Mutating a minibinder against a STAS/SEC14 domain-containing protein

The target was a STAS/SEC14 domain-containing protein from a Candidatus Thermofonsia Clade 1 bacterium.

Target sequence: MPISLDPHVAQKILFQRYVAPVNPEEDMLAAVQAIRDFAQQVQGNFFVISDARQFPVTFDVLVEALDLVRRQLVGVPVRFVVIGTDEMIRLAAEAIAQRQYGGFEAGKVFATDQEAFAYCLAELQKTA

Starting binder sequence: NTKDEVKKDLYIALFNLGGSDNKEDRDLAAKAVEKMSADKEVIKVIIENADELVKDKKKRKRFLKMLKRLAESSPDKDELIKMIDEAIN

Backbone model:
Amino acid sequence: MPISLDPHVAQKILFQRYVAPVNPEEDMLAAVQAIRDFAQQVQGNFFVISDARQFPVTFDVLVEALDLVRRQLVGVPVRFVVIGTDEMIRLAAEAIAQRQYGGFEAGKVFATDQEAFAYCLAELQKTA
Amino acid sequence: NTKDEVKKDLYIALFNLGGSDNKEDRDLAAKAVEKMSADKEVIKVIIENADELVKDKKKRKRFLKMLKRLAESSPDKDELIKMIDEAIN
Repeated sequence: MPISLDPHVAQKILFQRYVAPVNPEEDMLAAVQAIRDFAQQVQGNFFVISDARQFPVTFDVLVEALDLVRRQLVGVPVRFVVIGTDEMIRLAAEAIAQRQYGGFEAGKVFATDQEAFAYCLAELQKTA
Repeated sequence: NTKDEVKKDLYIALFNLGGSDNKEDRDLAAKAVEKMSADKEVIKVIIENADELVKDKKKRKRFLKMLKRLAESSPDKDELIKMIDEAIN
């Protein structure tokens, strides 16, 4: 499986891991579909954690990713969290907060699973 | 043309980071540009359209100055520096 999915329905957290070798086009489409599917299983806002540490992200990949977000995720109450230290991923996190991408919050970027999960849990408790 | 709009959005994000008051943002933008600089045409498009992409003159100038420092070590430095100086005004 090029993308690993771990849905936490009760906590409203969808964990996705890109596993090398990554096929950017196919794997990003699967990731977006998984977000849309998860949105059908939960009520209200939820988090997706995308582990991109094994994903060799280029500028062209970012273009494809943002195009998919604005075409398929506008109106979905998803909040983005990314695991990765690559500069291109941090650029994507900055770009996604632009108005045309549906008013998403700027994506949060962490180095590890533990940091990402802890952030999501803390944020969900603030609104509970 | 849809993807051209997304490219413009990414350039705007890059300018916002590169022109930021925050040094970590500026360092991130510099590293991203270094990674993108394998494609000279992308960098040229950014420089040529700086006025249109970012209206904030202070952010625009700060980012262009960063690009100039990076261009000093480029095999294309003479061309890039000339374009950057013209864009700074």

Every structure and every effect on binding described here was predicted by computation, not measured.

The first trial made the mutation V6R in the binder's first helix, where Val6 lay against the target's Val63, Leu66, Asp67 and Arg70. The modelled interaction was about as strong as before, and the starting design remained the running best. Arg6 formed a hydrogen bond to the target's Tyr101, but brought its positive charge close to Arg70, which lost its bonds to the binder's Thr2 and Glu5. Gain and loss may have cancelled.

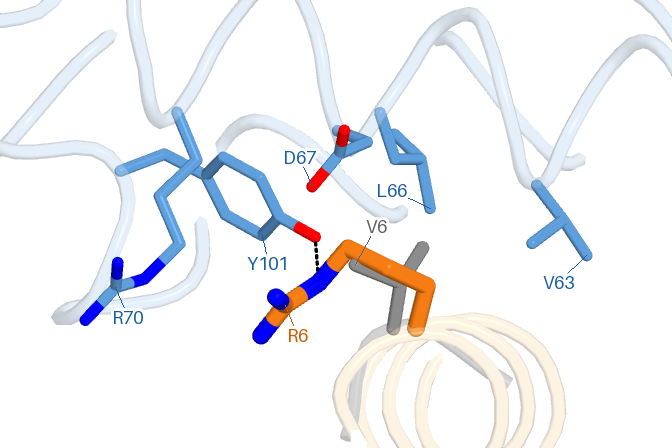
V6R near the target's Val63, Asp67, Arg70 and Tyr101, with the old side chain in gray, the new one in orange and target residues in blue. Here and below, any dashes link polar atoms that lie close in one sampled model; only those that persist from model to model count as bonds in the text.

Trial 2 combined K3M+Y11R+K31N. The binder's Lys3 had touched the target's Val63 and formed a salt bridge with Glu64, while Tyr11 rested on the target's Phe59 and Lys31 on its Glu87. The modelled interaction became much weaker. The binder could not be placed reliably, so its new contacts were unknown. Removing two lysines beside acidic residues and replacing an aromatic partner of Phe59 could each have contributed.

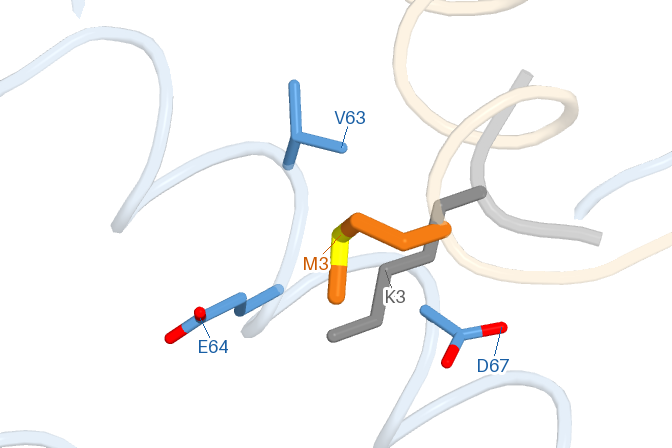
K3M beside the target's Val63, Glu64 and Asp67.

In trial 3, K7M+M36W replaced a first-helix lysine that touched the target's Phe59 and Val63, and a loop methionine that touched its Phe59 and Met88. The result was a far weaker modelled interaction. Met7 kept only Phe59. Trp36 additionally reached the target's Leu91, which lost contact with the binder's Leu17. The large, rigid ring may have crowded this hydrophobic patch, although its effect could not be separated from that of K7M.

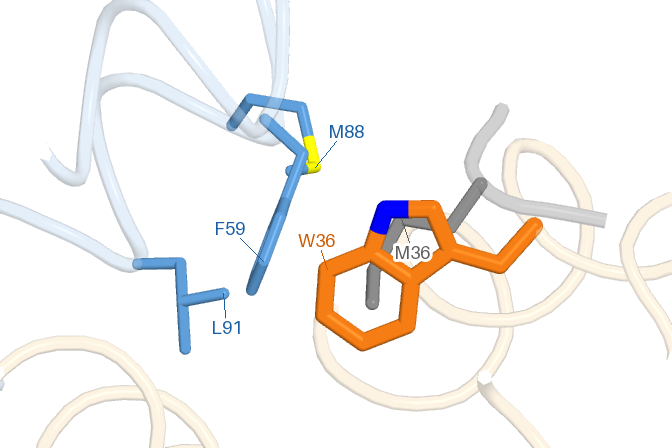
M36W among the target's Phe59, Met88 and Leu91.

Trial 4 was L10A. Leu10, in the binder's first helix, sat among the target's Phe59, Leu62, Val63, Leu66 and Leu91. The strength of the modelled interaction hardly changed, and the starting design was kept. Ala10 touched only Phe59, and several neighboring contacts also disappeared. The contacts did not explain this tolerance, though alanine is at least nonpolar and well suited to a helix.

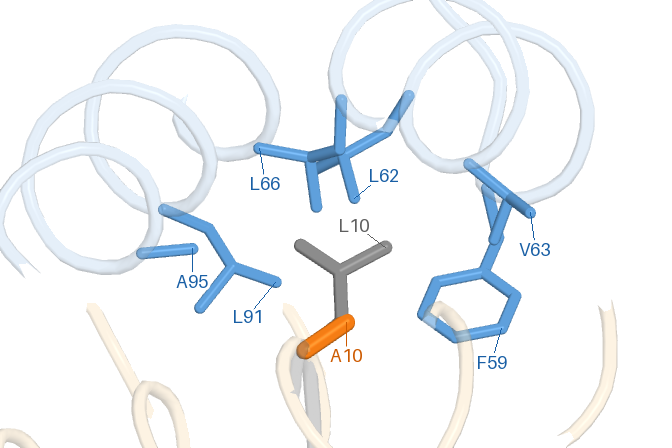
L10A facing the target's Phe59, Leu62, Val63, Leu66, Leu91 and Ala95.

Trial 5 paired M36I+I46V. The binder's Met36 lay against the target's Phe59 and Met88, whereas Ile46, in the third helix, had no lasting contact with the target. The modelled interaction grew stronger, and this design became the running best. Ile36 touched Phe59 and Leu91, and the binder's Asp25 gained a salt bridge to the target's Arg90, although Glu5 lost its bridge to Arg70. A compact, branched hydrocarbon plausibly suited the patch, but Val46, still off the interface, might have helped through the binder's own fold.

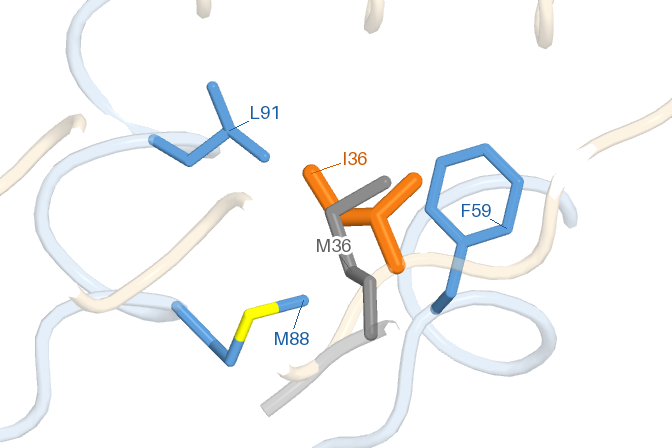
M36I with the target's Phe59, Met88 and Leu91.

Y11R+A32L came next, in trial 6. The binder's Tyr11 had rested on the target's Phe59, and Ala32, in the second helix, had touched its Glu87. Compared with the running best, the modelled interaction was weaker. Leu32 extended to the target's Met88 and Leu91, but Arg11 held no lasting contact. The Asp25 salt bridge also disappeared, and the binder's Asp39 approached the like-charged Asp60 of the target. Losing the aromatic ring against Phe59 was a plausible cost, especially as Y11R had also been present in trial 2.

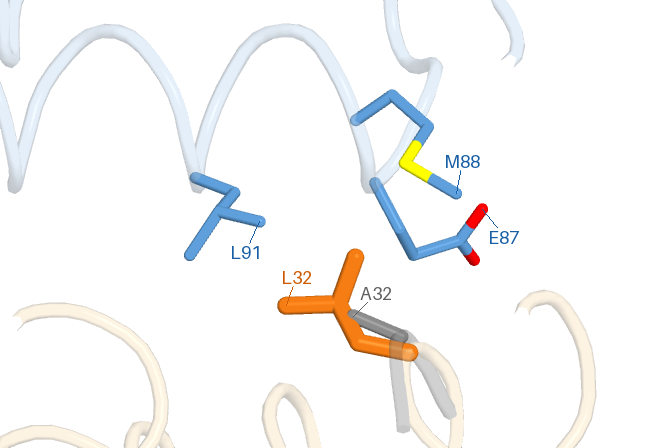
A32L next to the target's Glu87, Met88 and Leu91.

Trial 7 made two conservative mutations in the first helix, E5D+Y11F. Glu5 only grazed the target's Arg70, and Tyr11 lay against its Phe59. Together they weakened the modelled interaction. Asp5 formed a salt bridge with Arg70 and Phe11 kept the aromatic contact, but the binder's Asp25 lost its bridge to Arg90. The local contacts gave no clear explanation; the missing tyrosine hydroxyl or aspartate's poorer fit to a helix might have mattered.

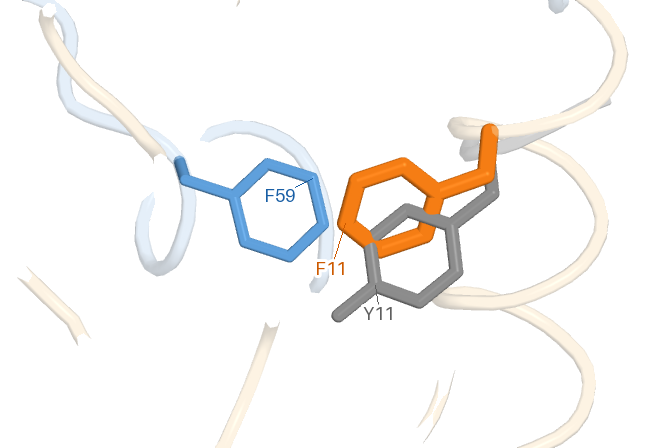
Y11F against the target's Phe59.

In trial 8, I36T+S37F altered the loop after the binder's second helix. Ile36 had touched the target's Phe59 and Leu91, and Ser37 had just brushed Phe59. The modelled interaction again came out weaker. Thr36 kept Phe59 but lost Leu91, and Phe37 found no regular partner. Threonine is branched like isoleucine but smaller and polar, so it may have covered the hydrophobic patch less well, while the added ring offered nothing in return.

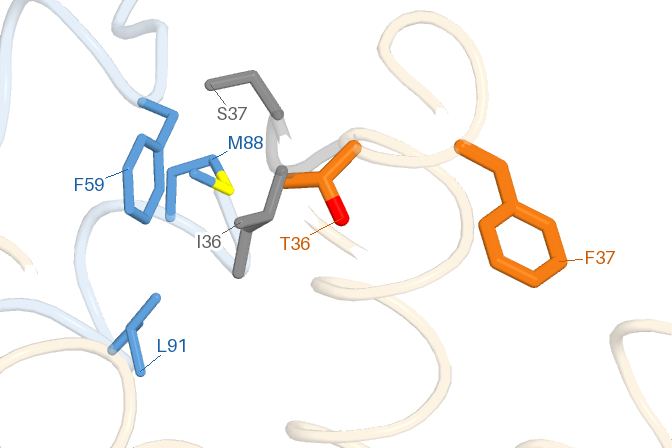
I36T and S37F near the target's Phe59, Met88 and Leu91.

Trial 9 introduced K3F+A32P+I36Y. In the running best, Lys3 touched the target's Val63 and Asp67, Ala32 its Glu87, and Ile36 its Phe59 and Leu91. A much weaker modelled interaction followed, with no trustworthy arrangement of the two proteins. Proline lacks the backbone hydrogen needed within a helix and may have distorted the second one. Tyr36, like the earlier tryptophan, may also have been too bulky, but no single cause was isolated.

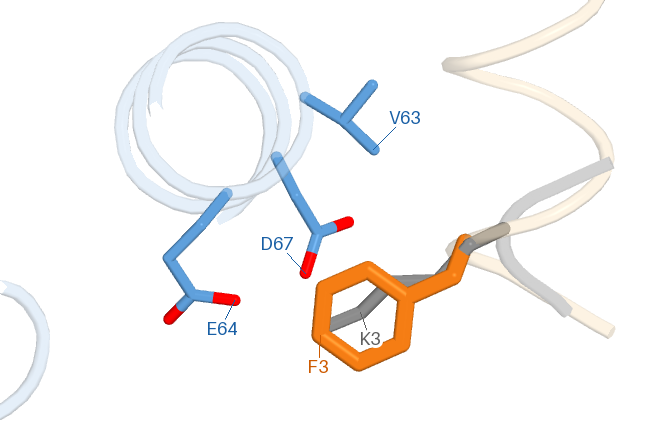
K3F near the target's Val63, Glu64 and Asp67.

Trial 10 returned to the first helix with V6I+K7Q. Val6 lay against the target's Val63, Leu66, Asp67 and Arg70, and Lys7 against its Phe59. This pair left the modelled interaction weaker. Ile6 kept those neighbors except Arg70, and Gln7 still touched Phe59. Such small differences explained little, although removing a positive charge near an acidic stretch of the target, as K7M had also done, may have been unfavorable.

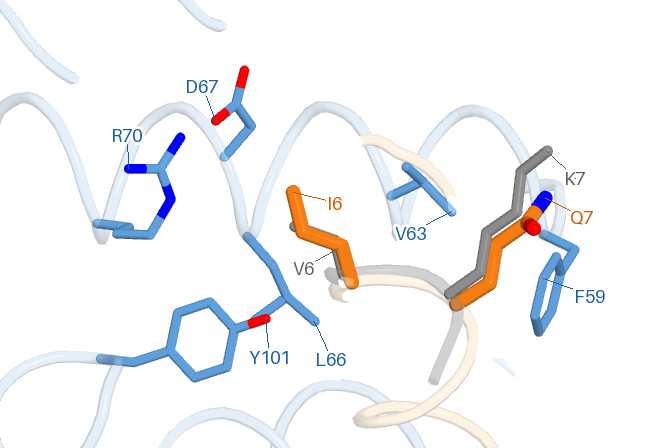
V6I and K7Q with the target's Phe59, Val63, Leu66, Asp67, Arg70 and Tyr101.

Trial 11 combined A32L+M83E. The binder's Ala32 touched the target's Glu87, while Met83, in the fifth helix, had no persistent target contact. The modelled interaction strengthened, making this the new running best. Leu32 reached Met88 and Leu91 as well as Glu87, and the binder's Thr2 gained a hydrogen bond to the target's Asp67. Leucine probably covered hydrophobic surface that alanine could not reach, though an indirect effect of Glu83 remained possible. The result also pointed to Y11R as the likelier liability in trial 6.

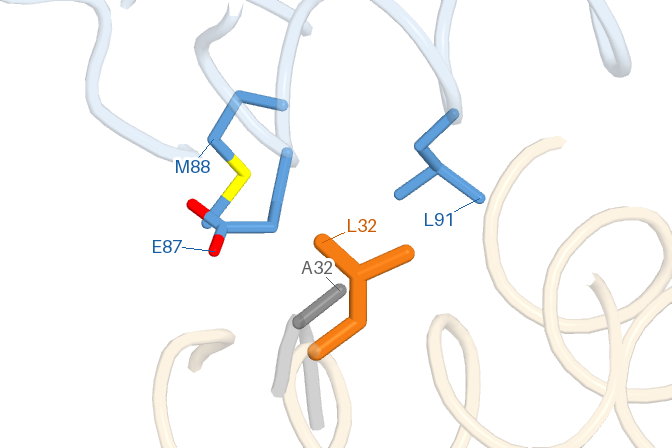
A32L alongside the target's Glu87, Met88 and Leu91.

Trial 12 tested I12V, at a first-helix position that only skimmed the target's Gln98. It made no appreciable difference to the modelled interaction and was not carried forward. Val12 had no lasting target contact, suggesting that the lost methyl group had contributed little at this edge of the interface.

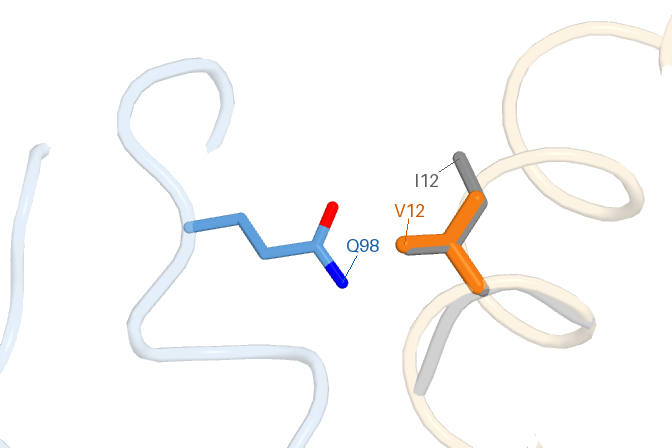
I12V near the target's Gln98.

Trial 13 made V6R+F15L+D25L. The binder's Val6 touched the target's Val63, Leu66 and Asp67. Neither Phe15 in the first helix nor Asp25 in the second held a regular target contact in this running best. The modelled interaction became stronger, and all three mutations were carried forward. Arg6 now formed a salt bridge with the target's Glu64 and lay against Asp67, without the close approach to Arg70 seen in trial 1. Leu25 touched the target's Glu94, while Leu15 stayed off the interface. Backbone hydrogen bonds also appeared from the binder's Asp9 and Leu10 to the target's Gln100 and Tyr101, respectively. Better charge matching, including the removal of an acid near Glu94, may have helped. Because V6R alone had been neutral in the starting design, it could not simply be given the credit.

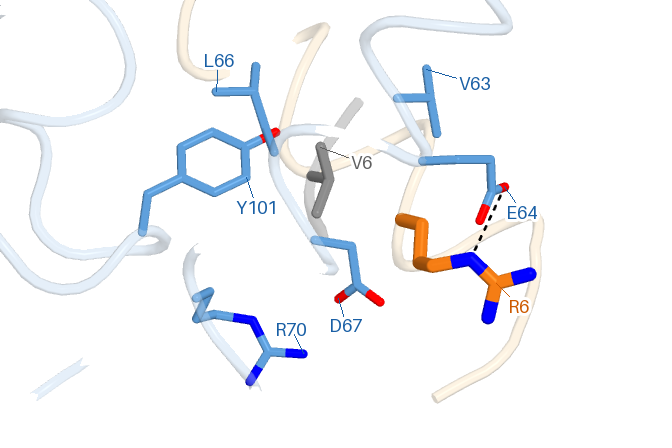
V6R among the target's Val63, Glu64, Leu66, Asp67, Arg70 and Tyr101.

In trial 14, D9E+L10S changed adjacent residues of the first helix. Asp9 lay against the target's Gln100 and Tyr101, with a backbone hydrogen bond to Gln100. Leu10 touched its Phe59, Leu62, Val63 and Leu91, with a backbone hydrogen bond to Tyr101. The modelled interaction weakened sharply, and the binder's position became uncertain. Since alanine had been tolerated at position 10 in the starting design, serine's polarity seemed a likelier problem than its small size. The longer Glu9 might also have fitted poorly against the target's loop.

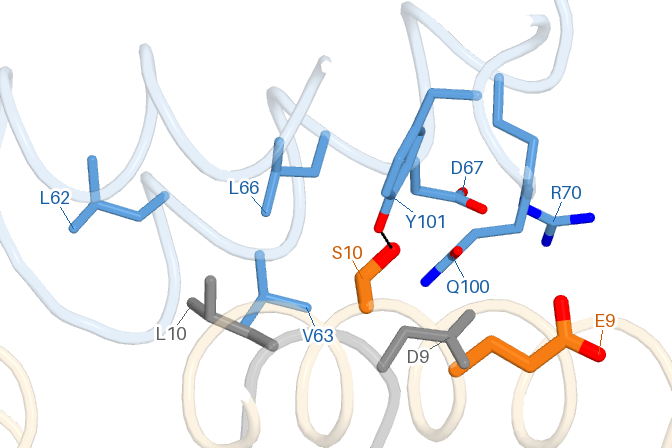
D9E and L10S with the target's Leu62, Val63, Leu66, Asp67, Arg70, Gln100 and Tyr101.

Trial 15 was L67A, in the binder's fourth helix, where Leu67 had no sustained contact with the target. This mutation gave a stronger modelled interaction and a new running best. Ala67 did not contact the target either, and the changes elsewhere were losses, including a salt bridge between the binder's Lys31 and the target's Glu87. The contacts therefore did not account for the gain, which may have come from an adjustment among the binder's own helices.

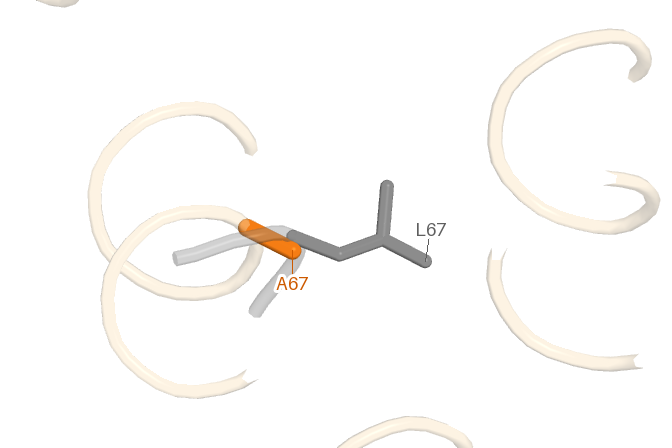
L67A in the binder, with no target residue near enough to be drawn.

Trial 16 paired L28E+A38P. Leu28, in the binder's second helix, lay against the target's Glu87 and Arg90, while Ala38, in the following loop, had no regular target contact. The modelled interaction was far weaker. Glu28 only brushed Arg90 and formed no salt bridge, and Pro38 stayed off the interface. Leucine had probably covered the hydrocarbon portions of those charged side chains, whereas glutamate risked repulsion from Glu87. Proline may also have strained the loop carrying Ile36.

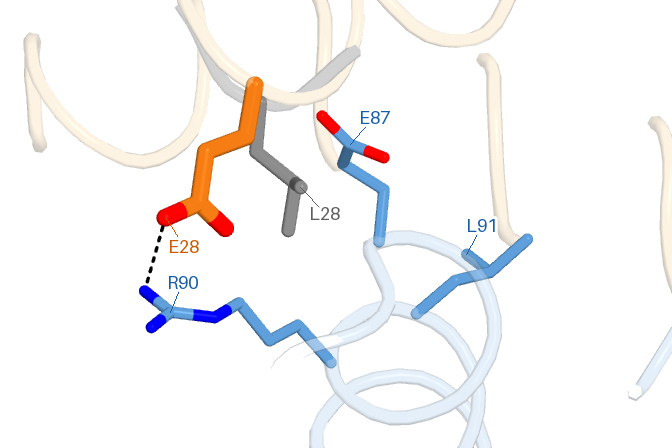
L28E near the target's Glu87, Arg90 and Leu91.

Trial 17 placed D9Y+L10V+L17H along the first helix. Asp9 by then formed a salt bridge with the target's Arg70 in addition to its contacts with Gln100 and Tyr101. Leu10 occupied the target's hydrophobic patch around Phe59, and Leu17 touched its Glu94. These mutations greatly weakened the modelled interaction, and no dependable complex emerged. Tyrosine could not preserve the salt bridge, valine favors helices less than leucine or alanine, and histidine made position 17 more polar. Any of these might have contributed.

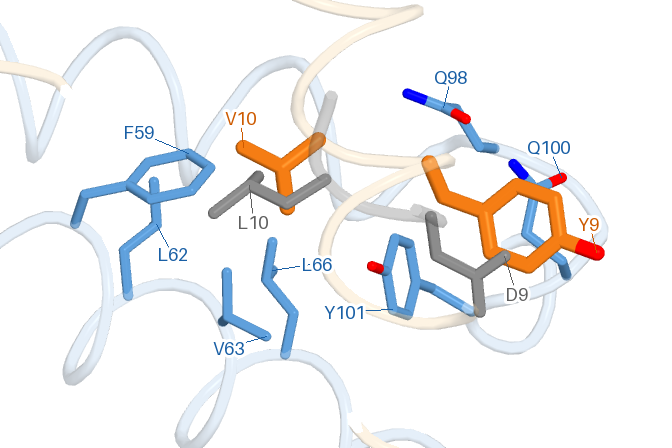
D9Y and L10V with the target's Phe59, Leu62, Val63, Leu66, Gln98, Gln100 and Tyr101.

Trial 18 made L10N+L14S. The binder's Leu10 touched the target's Phe59, Leu62, Val63 and Leu91, while Leu14, a helical turn away, only grazed Leu91. The modelled interaction became much weaker, with the binder's placement unresolved. Both mutations put polar groups on a face that met hydrophobic residues, where shedding water without finding hydrogen-bond partners would probably be costly.

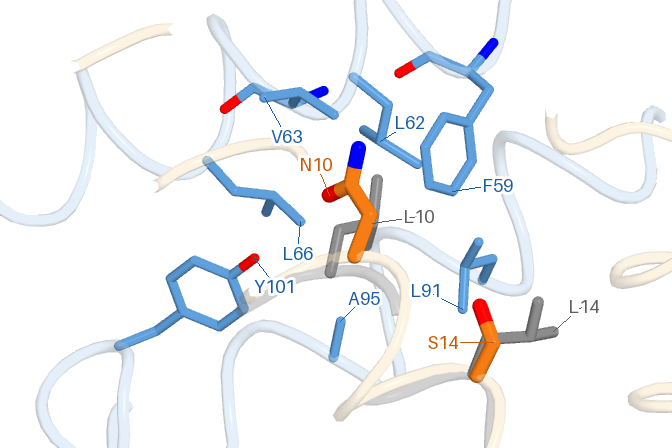
L10N and L14S, overlaid on the earlier design's pose, with the target's Phe59, Leu62, Val63, Leu66, Leu91, Ala95 and Tyr101.

The best design overall was that of trial 15, carrying V6R+F15L+D25L+A32L+M36I+I46V+L67A+M83E. Its modelled interaction was much stronger than that of the starting design, and its interface was predicted with confidence.

Final binder sequence: NTKDERKKDLYIALLNLGGSDNKELRDLAAKLVEKISADKEVIKVVIENADELVKDKKKRKRFLKMAKRLAESSPDKDELIKEIDEAIN

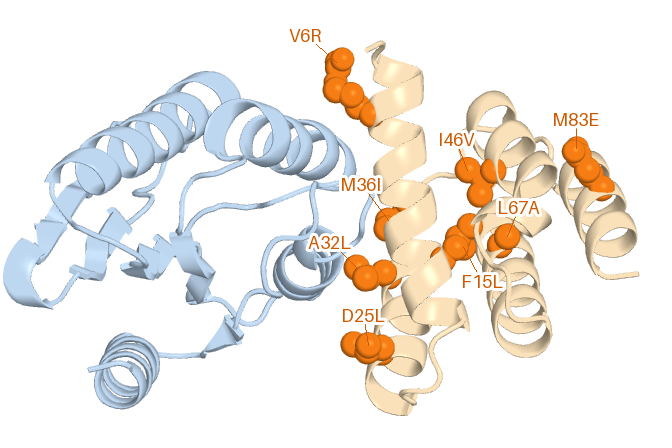
The whole final complex, with the target in pale blue, the binder in pale orange and side chains that differ from the start as orange spheres.

The predictions favored covering the target's hydrophobic patch of Phe59, Leu62, Val63, Met88 and Leu91 with the binder's Leu10, Tyr11, Leu32 and Ile36. Position 10 appeared to suit a nonpolar, helix-forming residue, position 11 tyrosine, and positions 32 and 36 medium-sized aliphatic side chains. Around the patch, the preferred design placed Arg6 against the target's Glu64, Asp9 against its Arg70 and the Gln100 and Tyr101 loop, Asn16 against its Gln98, and Lys35 against its Glu87. Leucines at binder positions 17, 25 and 28 lay along the target's Glu94, Glu87 and Arg90. Positions off the interface could matter too, as Ala67 showed.

The predictions disfavored variants with polar residues at binder positions 10, 14 or 36, large rings at 36, arginine at 11, an acid at 28, replacements for Lys7 or Asp9, or proline in or just after the second helix. Each of these came with other mutations, so they are cautions inferred from combinations.